The target was a DUF6894 domain-containing protein from Methylobacterium.

Target sequence: MPRFFFSVHNGRSELDTEGTELTSHHAARLAAVHMAGELLRDEAYQPMHGDAWRLEVLDETSRLVCCVEVNVSEPGTDR

Starting nanobody, numbered sequentially along the chain: DVQLQASGGGSVQAGGSLRLSCVASQNLSSLLFMGWYRQVPGSQRERVALIMSKFIRYAGSVEGRFTISRDNAKNSIYLQMNNLKPEDSAVYYCRAYNEEAYWGQGTQVTVSS

Folding the sequences together gives this model.
Amino acid sequence: MPRFFFSVHNGRSELDTEGTELTSHHAARLAAVHMAGELLRDEAYQPMHGDAWRLEVLDETSRLVCCVEVNVSEPGTDR
Amino acid sequence: DVQLQASGGGSVQAGGSLRLSCVASQNLSSLLFMGWYRQVPGSQRERVALIMSKFIRYAGSVEGRFTISRDNAKNSIYLQMNNLKPEDSAVYYCRAYNEEAYWGQGTQVTVSS
Repeated sequence: MPRFFFSVHNGRSELDTEGTELTSHHAARLAAVHMAGELLRDEAYQPMHGDAWRLEVLDETSRLVCCVEVNVSEPGTDR
Repeated sequence: DVQLQASGGGSVQAGGSLRLSCVASQNLSSLLFMGWYRQVPGSQRERVALIMSKFIRYAGSVEGRFTISRDNAKNSIYLQMNNLKPEDSAVYYCRAYNEEAYWGQGTQVTVSS
């Protein structure tokens, strides 16, 4: 089965060097959404205004499969 | 399909320690994330600790007292619970995710004053 690496970037990078076997790239993209959802339940990953974090999924050749970026914006803070 | 077997619950005095274990029926390297949840009767299930690959997170109420770890050779994750308090009393469940979510049966933890 293909192996995917789920790395989190939230002020600093936490890289996944072990990886997880999943059935397909589609399964990896769905898993990324589920993982991001679990992270959002964590107080440290509930972004405040101006804070953002992202979850990047790479395959075994280090190609980007999926990126989930989470931002919170407040009205009237454009630019 | 993933089957999870949780154990290690029991009764303990406040300030004491317990170690919960959860054995998975699959290789842990095929599980995206695993964690511990707890539930008091009449309340929703609360996330206690989560491990995703190398990424570990704890509920604020247990940070510094509880430690999640895994042993891939034994297909197991553990929750070391130190300095237990009466409010830690609950049924503890392990959970795993690999394209679907899987739950273990609960193990009761009771902390008396």

All structures and changes in binding below were computed, not measured.

The first candidate made the edit p.Phe33Tyr in CDR1, where the binder's phenylalanine lay against target Met35 and Glu38. Its predicted affinity stayed level with the template, the best design so far, so the starting sequence kept that role. Tyrosine held Glu38 but lost Met35, and its hydroxyl found no partner.

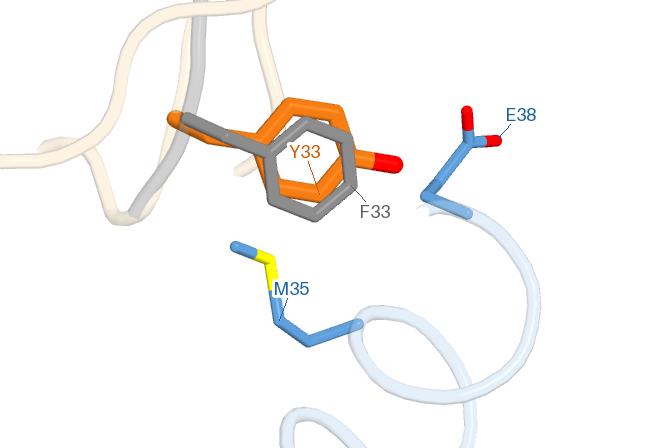
The p.Phe33Tyr edit beside target Met35 and Glu38, with the old side chain gray, the new one orange and target residues blue. Dashes in these pictures mark polar contacts in a single prediction; the discussion ignores those that don't recur across predictions.

Next came p.Leu31Gln, at a CDR1 leucine that only grazed target Thr20. Introduced into this binder, it was predicted to be neutral and was not kept. Glutamine made no lasting contact, and there was probably little to lose here.

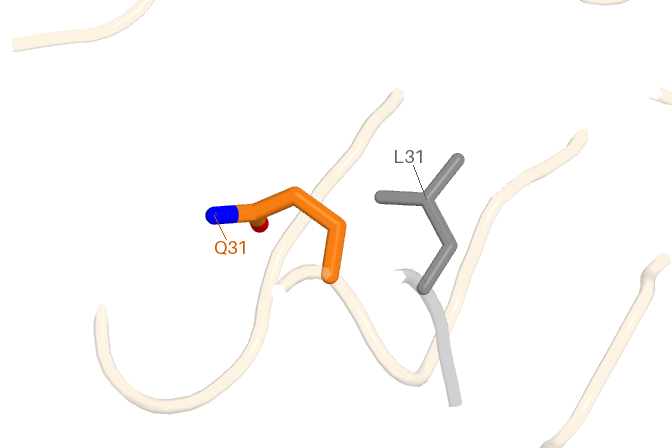
The p.Leu31Gln edit, with no target residue near enough to draw.

One candidate combined p.Leu31Thr with the CDR2 edits p.Lys54Leu, p.Phe55Tyr and p.Arg57Ile. Binder Leu31 and Lys54 were peripheral, while Phe55 rested on target Glu14 and Leu39, and Arg57 on target Asp42 and Tyr45. With these edits, the binder was expected to bind just as before, and the template stood. Binder Tyr55 hydrogen-bonded to the backbone of target Val8 and Glu14, and Ile57 met target Leu39 and Asp42. However, binder Arg47 lost its salt bridge to Asp42, so gains and losses may have cancelled.

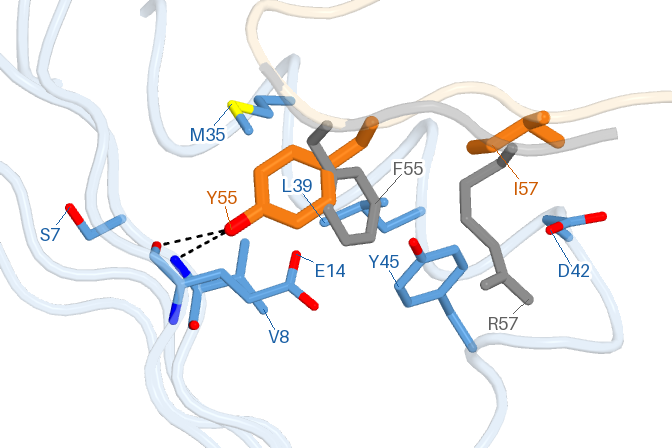
The p.Phe55Tyr and p.Arg57Ile edits among target Val8, Glu14, Met35, Leu39, Asp42 and Tyr45.

The pair p.Leu32Pro and p.Lys54Gly replaced a CDR1 leucine nestled among target Phe6, Thr20, Ala31 and Met35, and a lysine that brushed target Leu15 and Thr17. The candidate was predicted to track the template closely and was set aside. Proline packed against target Thr20, Leu22 and Ala31, while binder Ser53 gained hydrogen bonds to target Gly19 and Thr20. These may have made up for losing Phe6 and Met35.

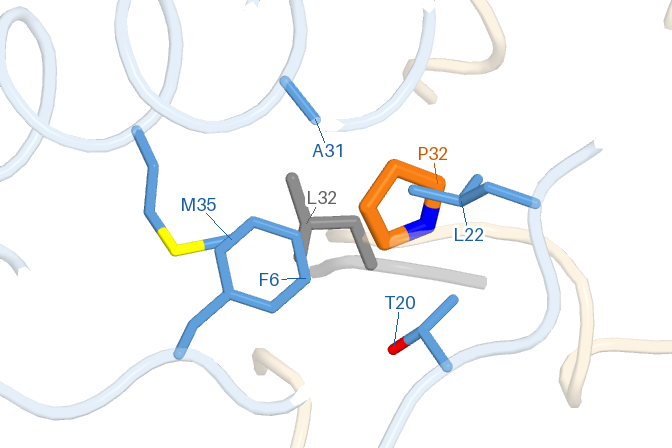
The p.Leu32Pro edit near target Phe6, Thr20, Leu22, Ala31 and Met35.

Tried alone, p.Phe55Tyr added a hydroxyl to the ring lying on target Glu14 and Leu39. Compared with the template, it was predicted to preserve affinity, and it was not adopted. Tyrosine also reached target Val8 and hydrogen-bonded to target Tyr45, so the contacts did not explain the lack of gain.

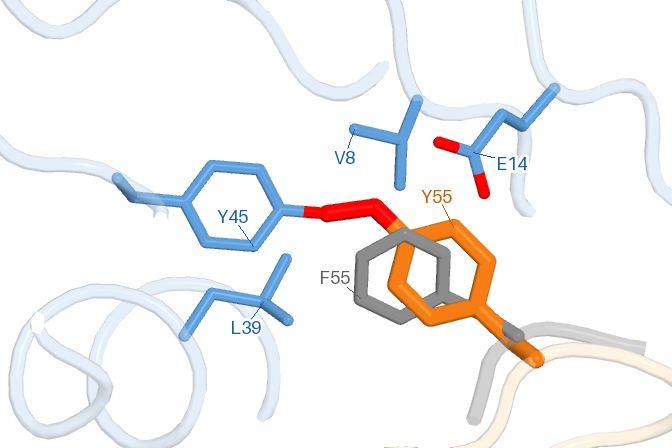
The p.Phe55Tyr edit with target Val8, Glu14, Leu39 and Tyr45.

In the candidate with p.Ser30Gly and p.Ser53Tyr, the first serine had skimmed target Thr20 and Glu21, and the second had hydrogen-bonded to target Asp16. The computed call was that binding went down, and both edits were dropped. No reliable bound structure emerged. A bulky ring may have crowded the space beside Asp16, though glycine could also have loosened CDR1.

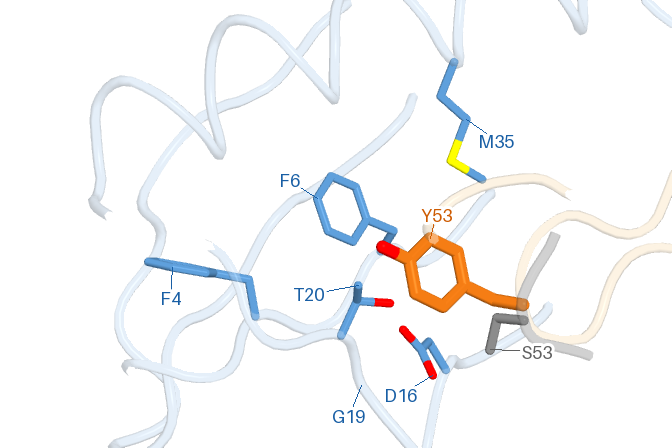
The p.Ser53Tyr edit laid onto the template's pose, near target Phe6, Asp16, Gly19 and Thr20.

The edits p.Leu31Phe and p.Tyr97Phe changed the leucine near target Thr20 and a CDR3 tyrosine lying on target Ala31 and His34. Predicted affinity remained about level, leaving the template unchanged. Binder Phe31 stayed peripheral and Phe97 kept both contacts, suggesting that the hydroxyl at 97 was dispensable.

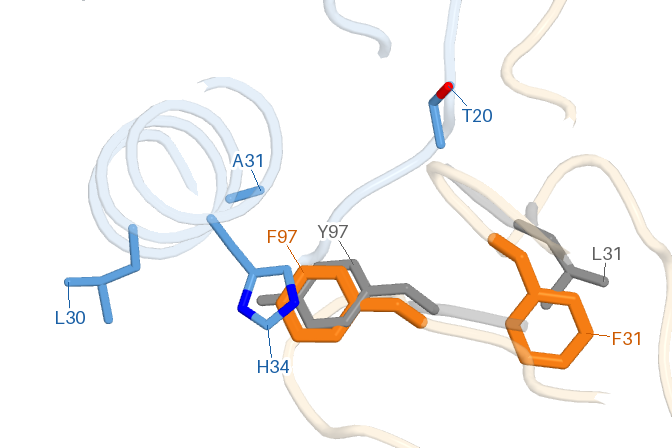
The p.Tyr97Phe and p.Leu31Phe edits with target Thr20, Leu30, Ala31 and His34.

Then p.Ser29Asp put a negative charge where the binder's serine lightly touched target Arg3, Gly19, Thr20 and Glu21. It was a neutral change for modelled binding and was not retained. Aspartate formed no salt bridge with Arg3, and nearby Glu21 may have offset any attraction.

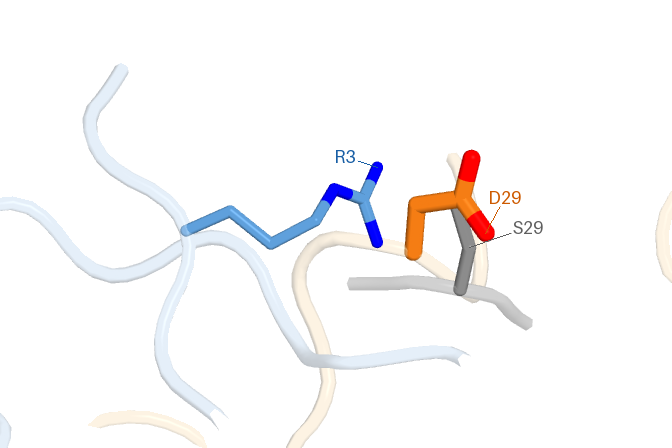
The p.Ser29Asp edit beside target Arg3.

Another candidate carried p.Ser29His, p.Leu32Tyr, p.Phe33Val and p.Arg57Asp. Besides the peripheral serine, these replaced both CDR1 residues on target Met35 and the arginine next to target Asp42. The binder was expected to bind far less avidly and was discarded. Its placement was uncertain. Crowding at 32, lost packing at 33 and repulsion between binder Asp57 and target Asp42 were all plausible causes.

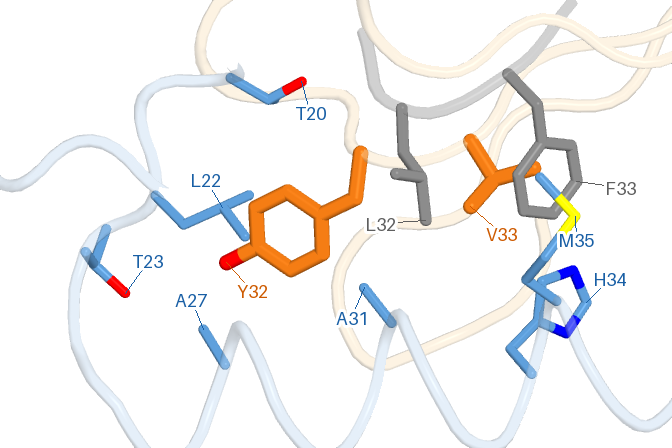
The p.Leu32Tyr and p.Phe33Val edits near target Thr20, Leu22, Ala31, His34 and Met35.

The set p.Phe33Lys, p.Arg57Tyr, p.Tyr97Asn and p.Glu99Ser replaced three residues lying along the target's helix, plus a CDR3 glutamate that hydrogen-bonded to target Thr23 and touched Ala27. With these included, the binder was predicted to underperform the template badly, and none was kept. No dependable pose was found. Removing two aromatic rings from the helix may have been costly, but no edit could be singled out.

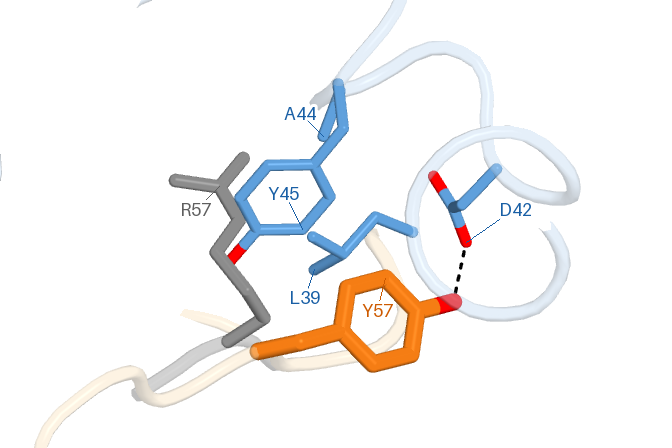
The p.Arg57Tyr edit near target Leu39, Asp42, Ala44 and Tyr45.

In CDR2, p.Met52Tyr replaced a methionine that rested on target Met35 and Leu39. Compared with the template, it was predicted to enhance affinity greatly, and this candidate became the template. Tyrosine kept both contacts, reached target Val8 and hydrogen-bonded to target Glu14. The ring probably filled the hydrophobic space between helix and strand while its hydroxyl satisfied the polar rim.

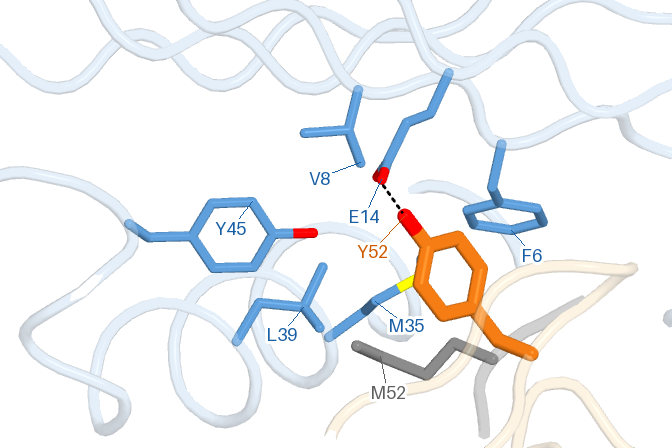
The p.Met52Tyr edit among target Phe6, Val8, Glu14, Met35, Leu39 and Tyr45.

At the same position, p.Tyr52Leu swapped that ring, with its contacts to target Val8, Glu14, Met35 and Leu39, for a branched aliphatic group. The prediction was that binding fell sharply, so Tyr52 stayed. Leucine touched only Met35. Hydrophobicity alone was apparently not enough without tyrosine's reach and hydrogen bond.

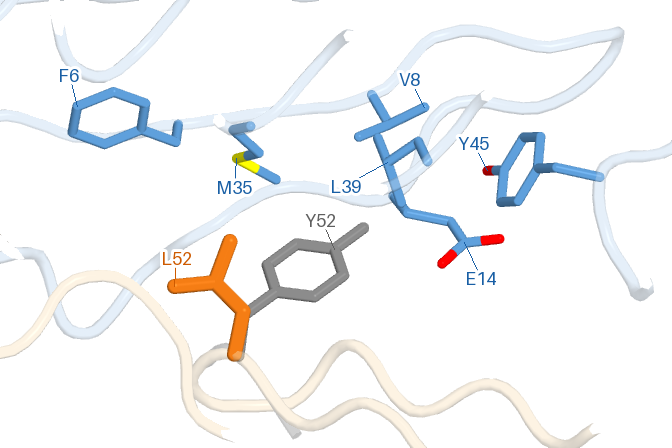
The p.Tyr52Leu edit among target Phe6, Val8, Glu14, Met35, Leu39 and Tyr45.

The next candidate joined p.Leu32Phe, p.Leu50Asn, p.Ser53Arg and p.Phe55Val. The old residues had touched, respectively, the target's Phe6 patch, Glu38, Asp16, and Glu14 with Leu15. Its predicted affinity sank far below the template, and it was rejected. The complex could not be modelled with confidence. As in earlier candidates, larger side chains at binder positions 32 and 53 may not have fitted, although the other edits could have contributed.

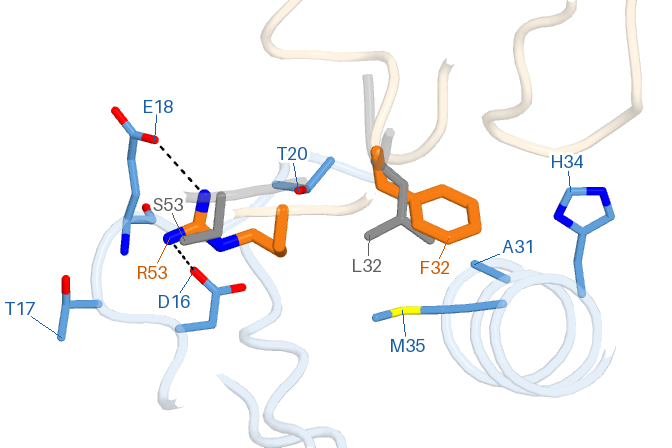
The p.Leu32Phe and p.Ser53Arg edits near target Asp16, Glu18, Thr20, Ala31 and Met35.

Back in CDR1, p.Ser30Thr was paired with p.Phe33Tyr. The serine had grazed target Thr20 and Glu21, and the phenylalanine by now lay on target His34, Met35 and Glu38. Together they were a predicted improvement for binding, and both entered the template. Binder Tyr33 hydrogen-bonded to His34, while Thr30 stayed at the edge. Since p.Phe33Tyr alone had looked neutral earlier, the gain may have depended on Thr30 or on binder Tyr52.

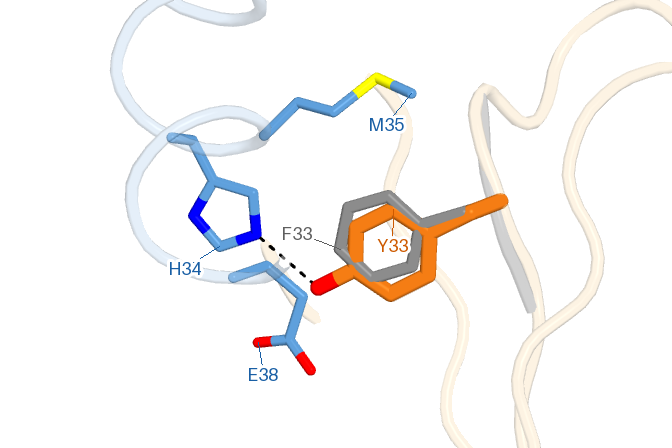
The p.Phe33Tyr edit with target His34, Met35 and Glu38.

The edits p.Leu50Arg and p.Tyr97Trp replaced a CDR2 leucine against target Glu38 and the ring on target Ala31 and His34. This binder was expected to bind much less avidly and went no further. Binder Arg50 formed a salt bridge with target Asp42, and Trp97 hydrogen-bonded to His34. But the framework's Tyr37 and Arg47 lost hydrogen bonds to Glu38, and binder Leu32 left target Thr20. The bulkier pair probably disturbed a better arrangement than it created.

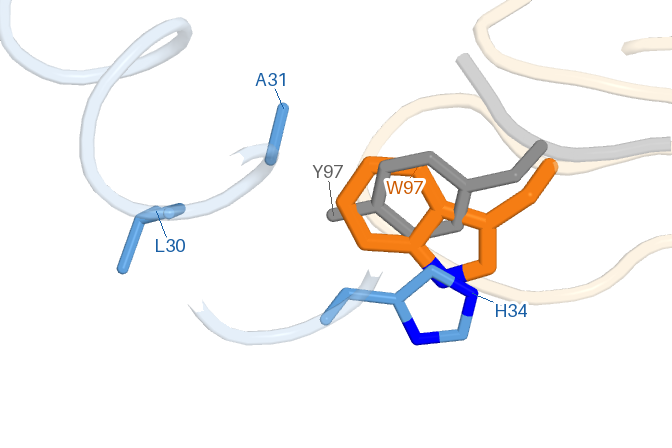
The p.Tyr97Trp edit with target Leu30, Ala31 and His34.

On its own, p.Leu32Ala trimmed the side chain that sat among target Phe6, Thr20, Ala31 and Met35. The candidate was predicted to underperform the template, so leucine remained. Alanine lost Phe6 and hardly reached the other three, probably leaving the patch underfilled where proline had kept some packing.

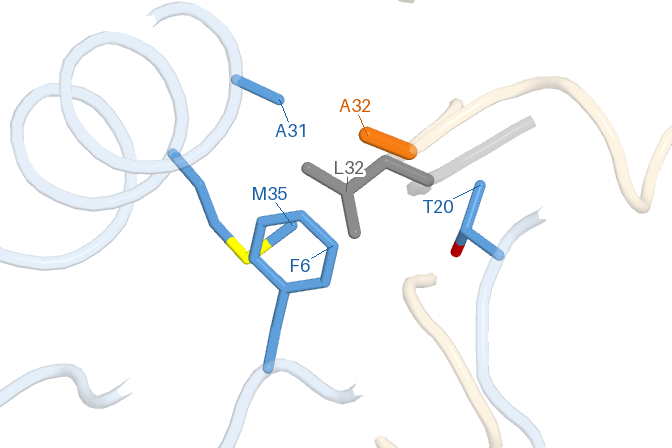
The p.Leu32Ala edit with target Phe6, Thr20, Ala31 and Met35.

Then p.Ser29Phe came with p.Tyr97Phe. The serine shared a backbone hydrogen bond with target Glu21, and the tyrosine lay on target Ala31 and His34. The pair was predicted to preserve affinity and was not carried forward. Binder Phe97 kept its contacts, and Phe29 added some packing on Glu21. The backbone bond survived, which may explain the tolerance at 29.

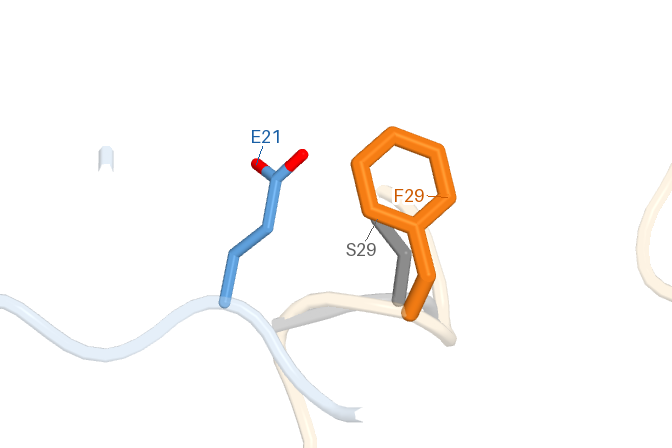
The p.Ser29Phe edit beside target Glu21.

A further candidate combined p.Leu31Ile, p.Phe55His, p.Ile56Thr and p.Tyr97Phe. Binder Leu31 grazed target Thr20, Phe55 lay on target Glu14 and Leu15, Ile56 had no stable contact, and Tyr97 covered target Ala31 and His34. The computed call was that binding went up, and all four edits joined the template. Binder His55 kept the packing and added a hydrogen bond to the Leu15 backbone, while the other three changed little at the interface. That bond was a plausible contributor, but p.Phe55His was never tested alone.

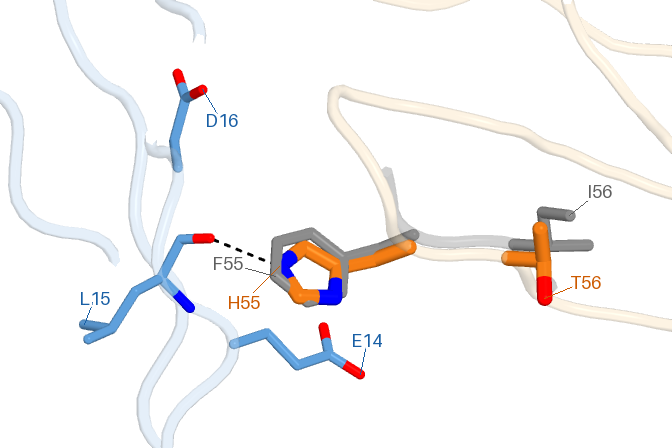
The p.Phe55His and p.Ile56Thr edits near target Glu14, Leu15 and Asp16.

The pair p.Leu50Lys and p.Phe97Asn replaced the leucine on target Glu38 and the ring on target Ala31 and His34. Predicted affinity dropped far below the template, and neither edit was kept. Binder Lys50 formed salt bridges with target Glu38 and Asp42, but Arg47 lost its hold on Glu38. Binder Asn97 traded its packing for a hydrogen bond to Glu38. Competition for that glutamate and loss of the ring could each have contributed.

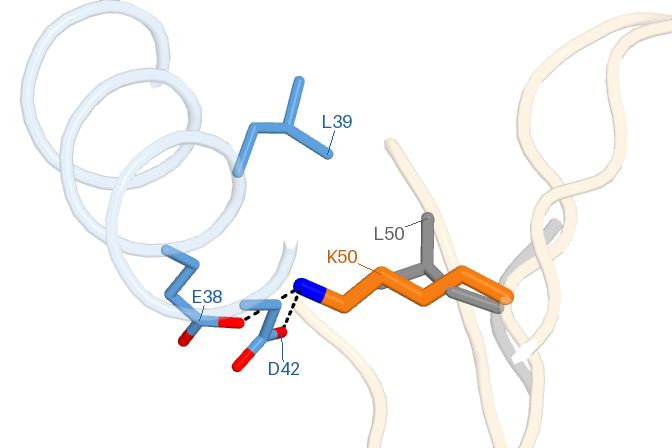
The p.Leu50Lys edit with target Glu38, Leu39 and Asp42.

The best design carried p.Ser30Thr, p.Leu31Ile, p.Phe33Tyr, p.Met52Tyr, p.Phe55His, p.Ile56Thr and p.Tyr97Phe. It had a confidently modelled interface and was predicted to bind far better than the start.

Final sequence: DVQLQASGGGSVQAGGSLRLSCVASQNLSTILYMGWYRQVPGSQRERVALIYSKHTRYAGSVEGRFTISRDNAKNSIYLQMNNLKPEDSAVYYCRAFNEEAYWGQGTQVTVSS

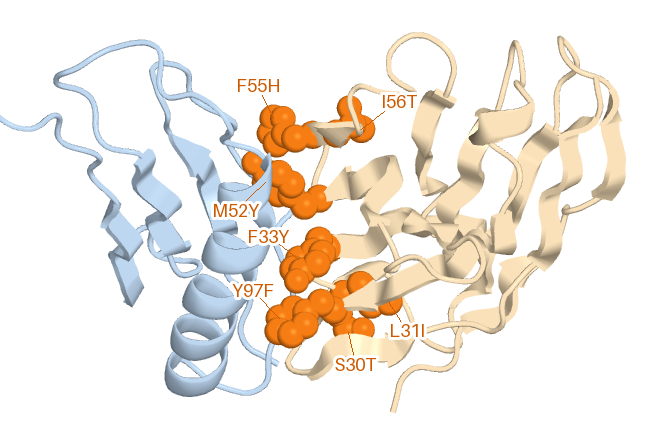
The final complex, with the target pale blue, the binder pale orange and side chains that differ from the start as orange spheres.

Overall, the predictions favored close packing on this target's hydrophobic surface, with hydrogen bonds at its edges. The clearest preference was for tyrosine at binder position 52, spanning target Val8, Met35 and Leu39 and bonding to Glu14. Position 32 suited a medium hydrophobic side chain such as leucine near target Phe6 and Ala31. Aromatic rings at 33 and 97 covered the target's helix, and a small polar Ser53 met target Asp16. Histidine at 55, bonded to the target's backbone, was favored as part of a group, while positions 29 and 31 were tolerant.

The target's acidic residues were already served in the model, Glu38 by binder Tyr37, Arg47 and Arg95, Asp42 by Arg47 and Arg57, and Glu18 by Arg70. The predictions argued against shrinking binder position 32 to alanine or 52 to leucine. With less certainty, because the edits came in groups, they also disfavored bulky residues at 32 or 53, losing the rings at 33 or 97, and a positive charge at 50, even when it made new salt bridges.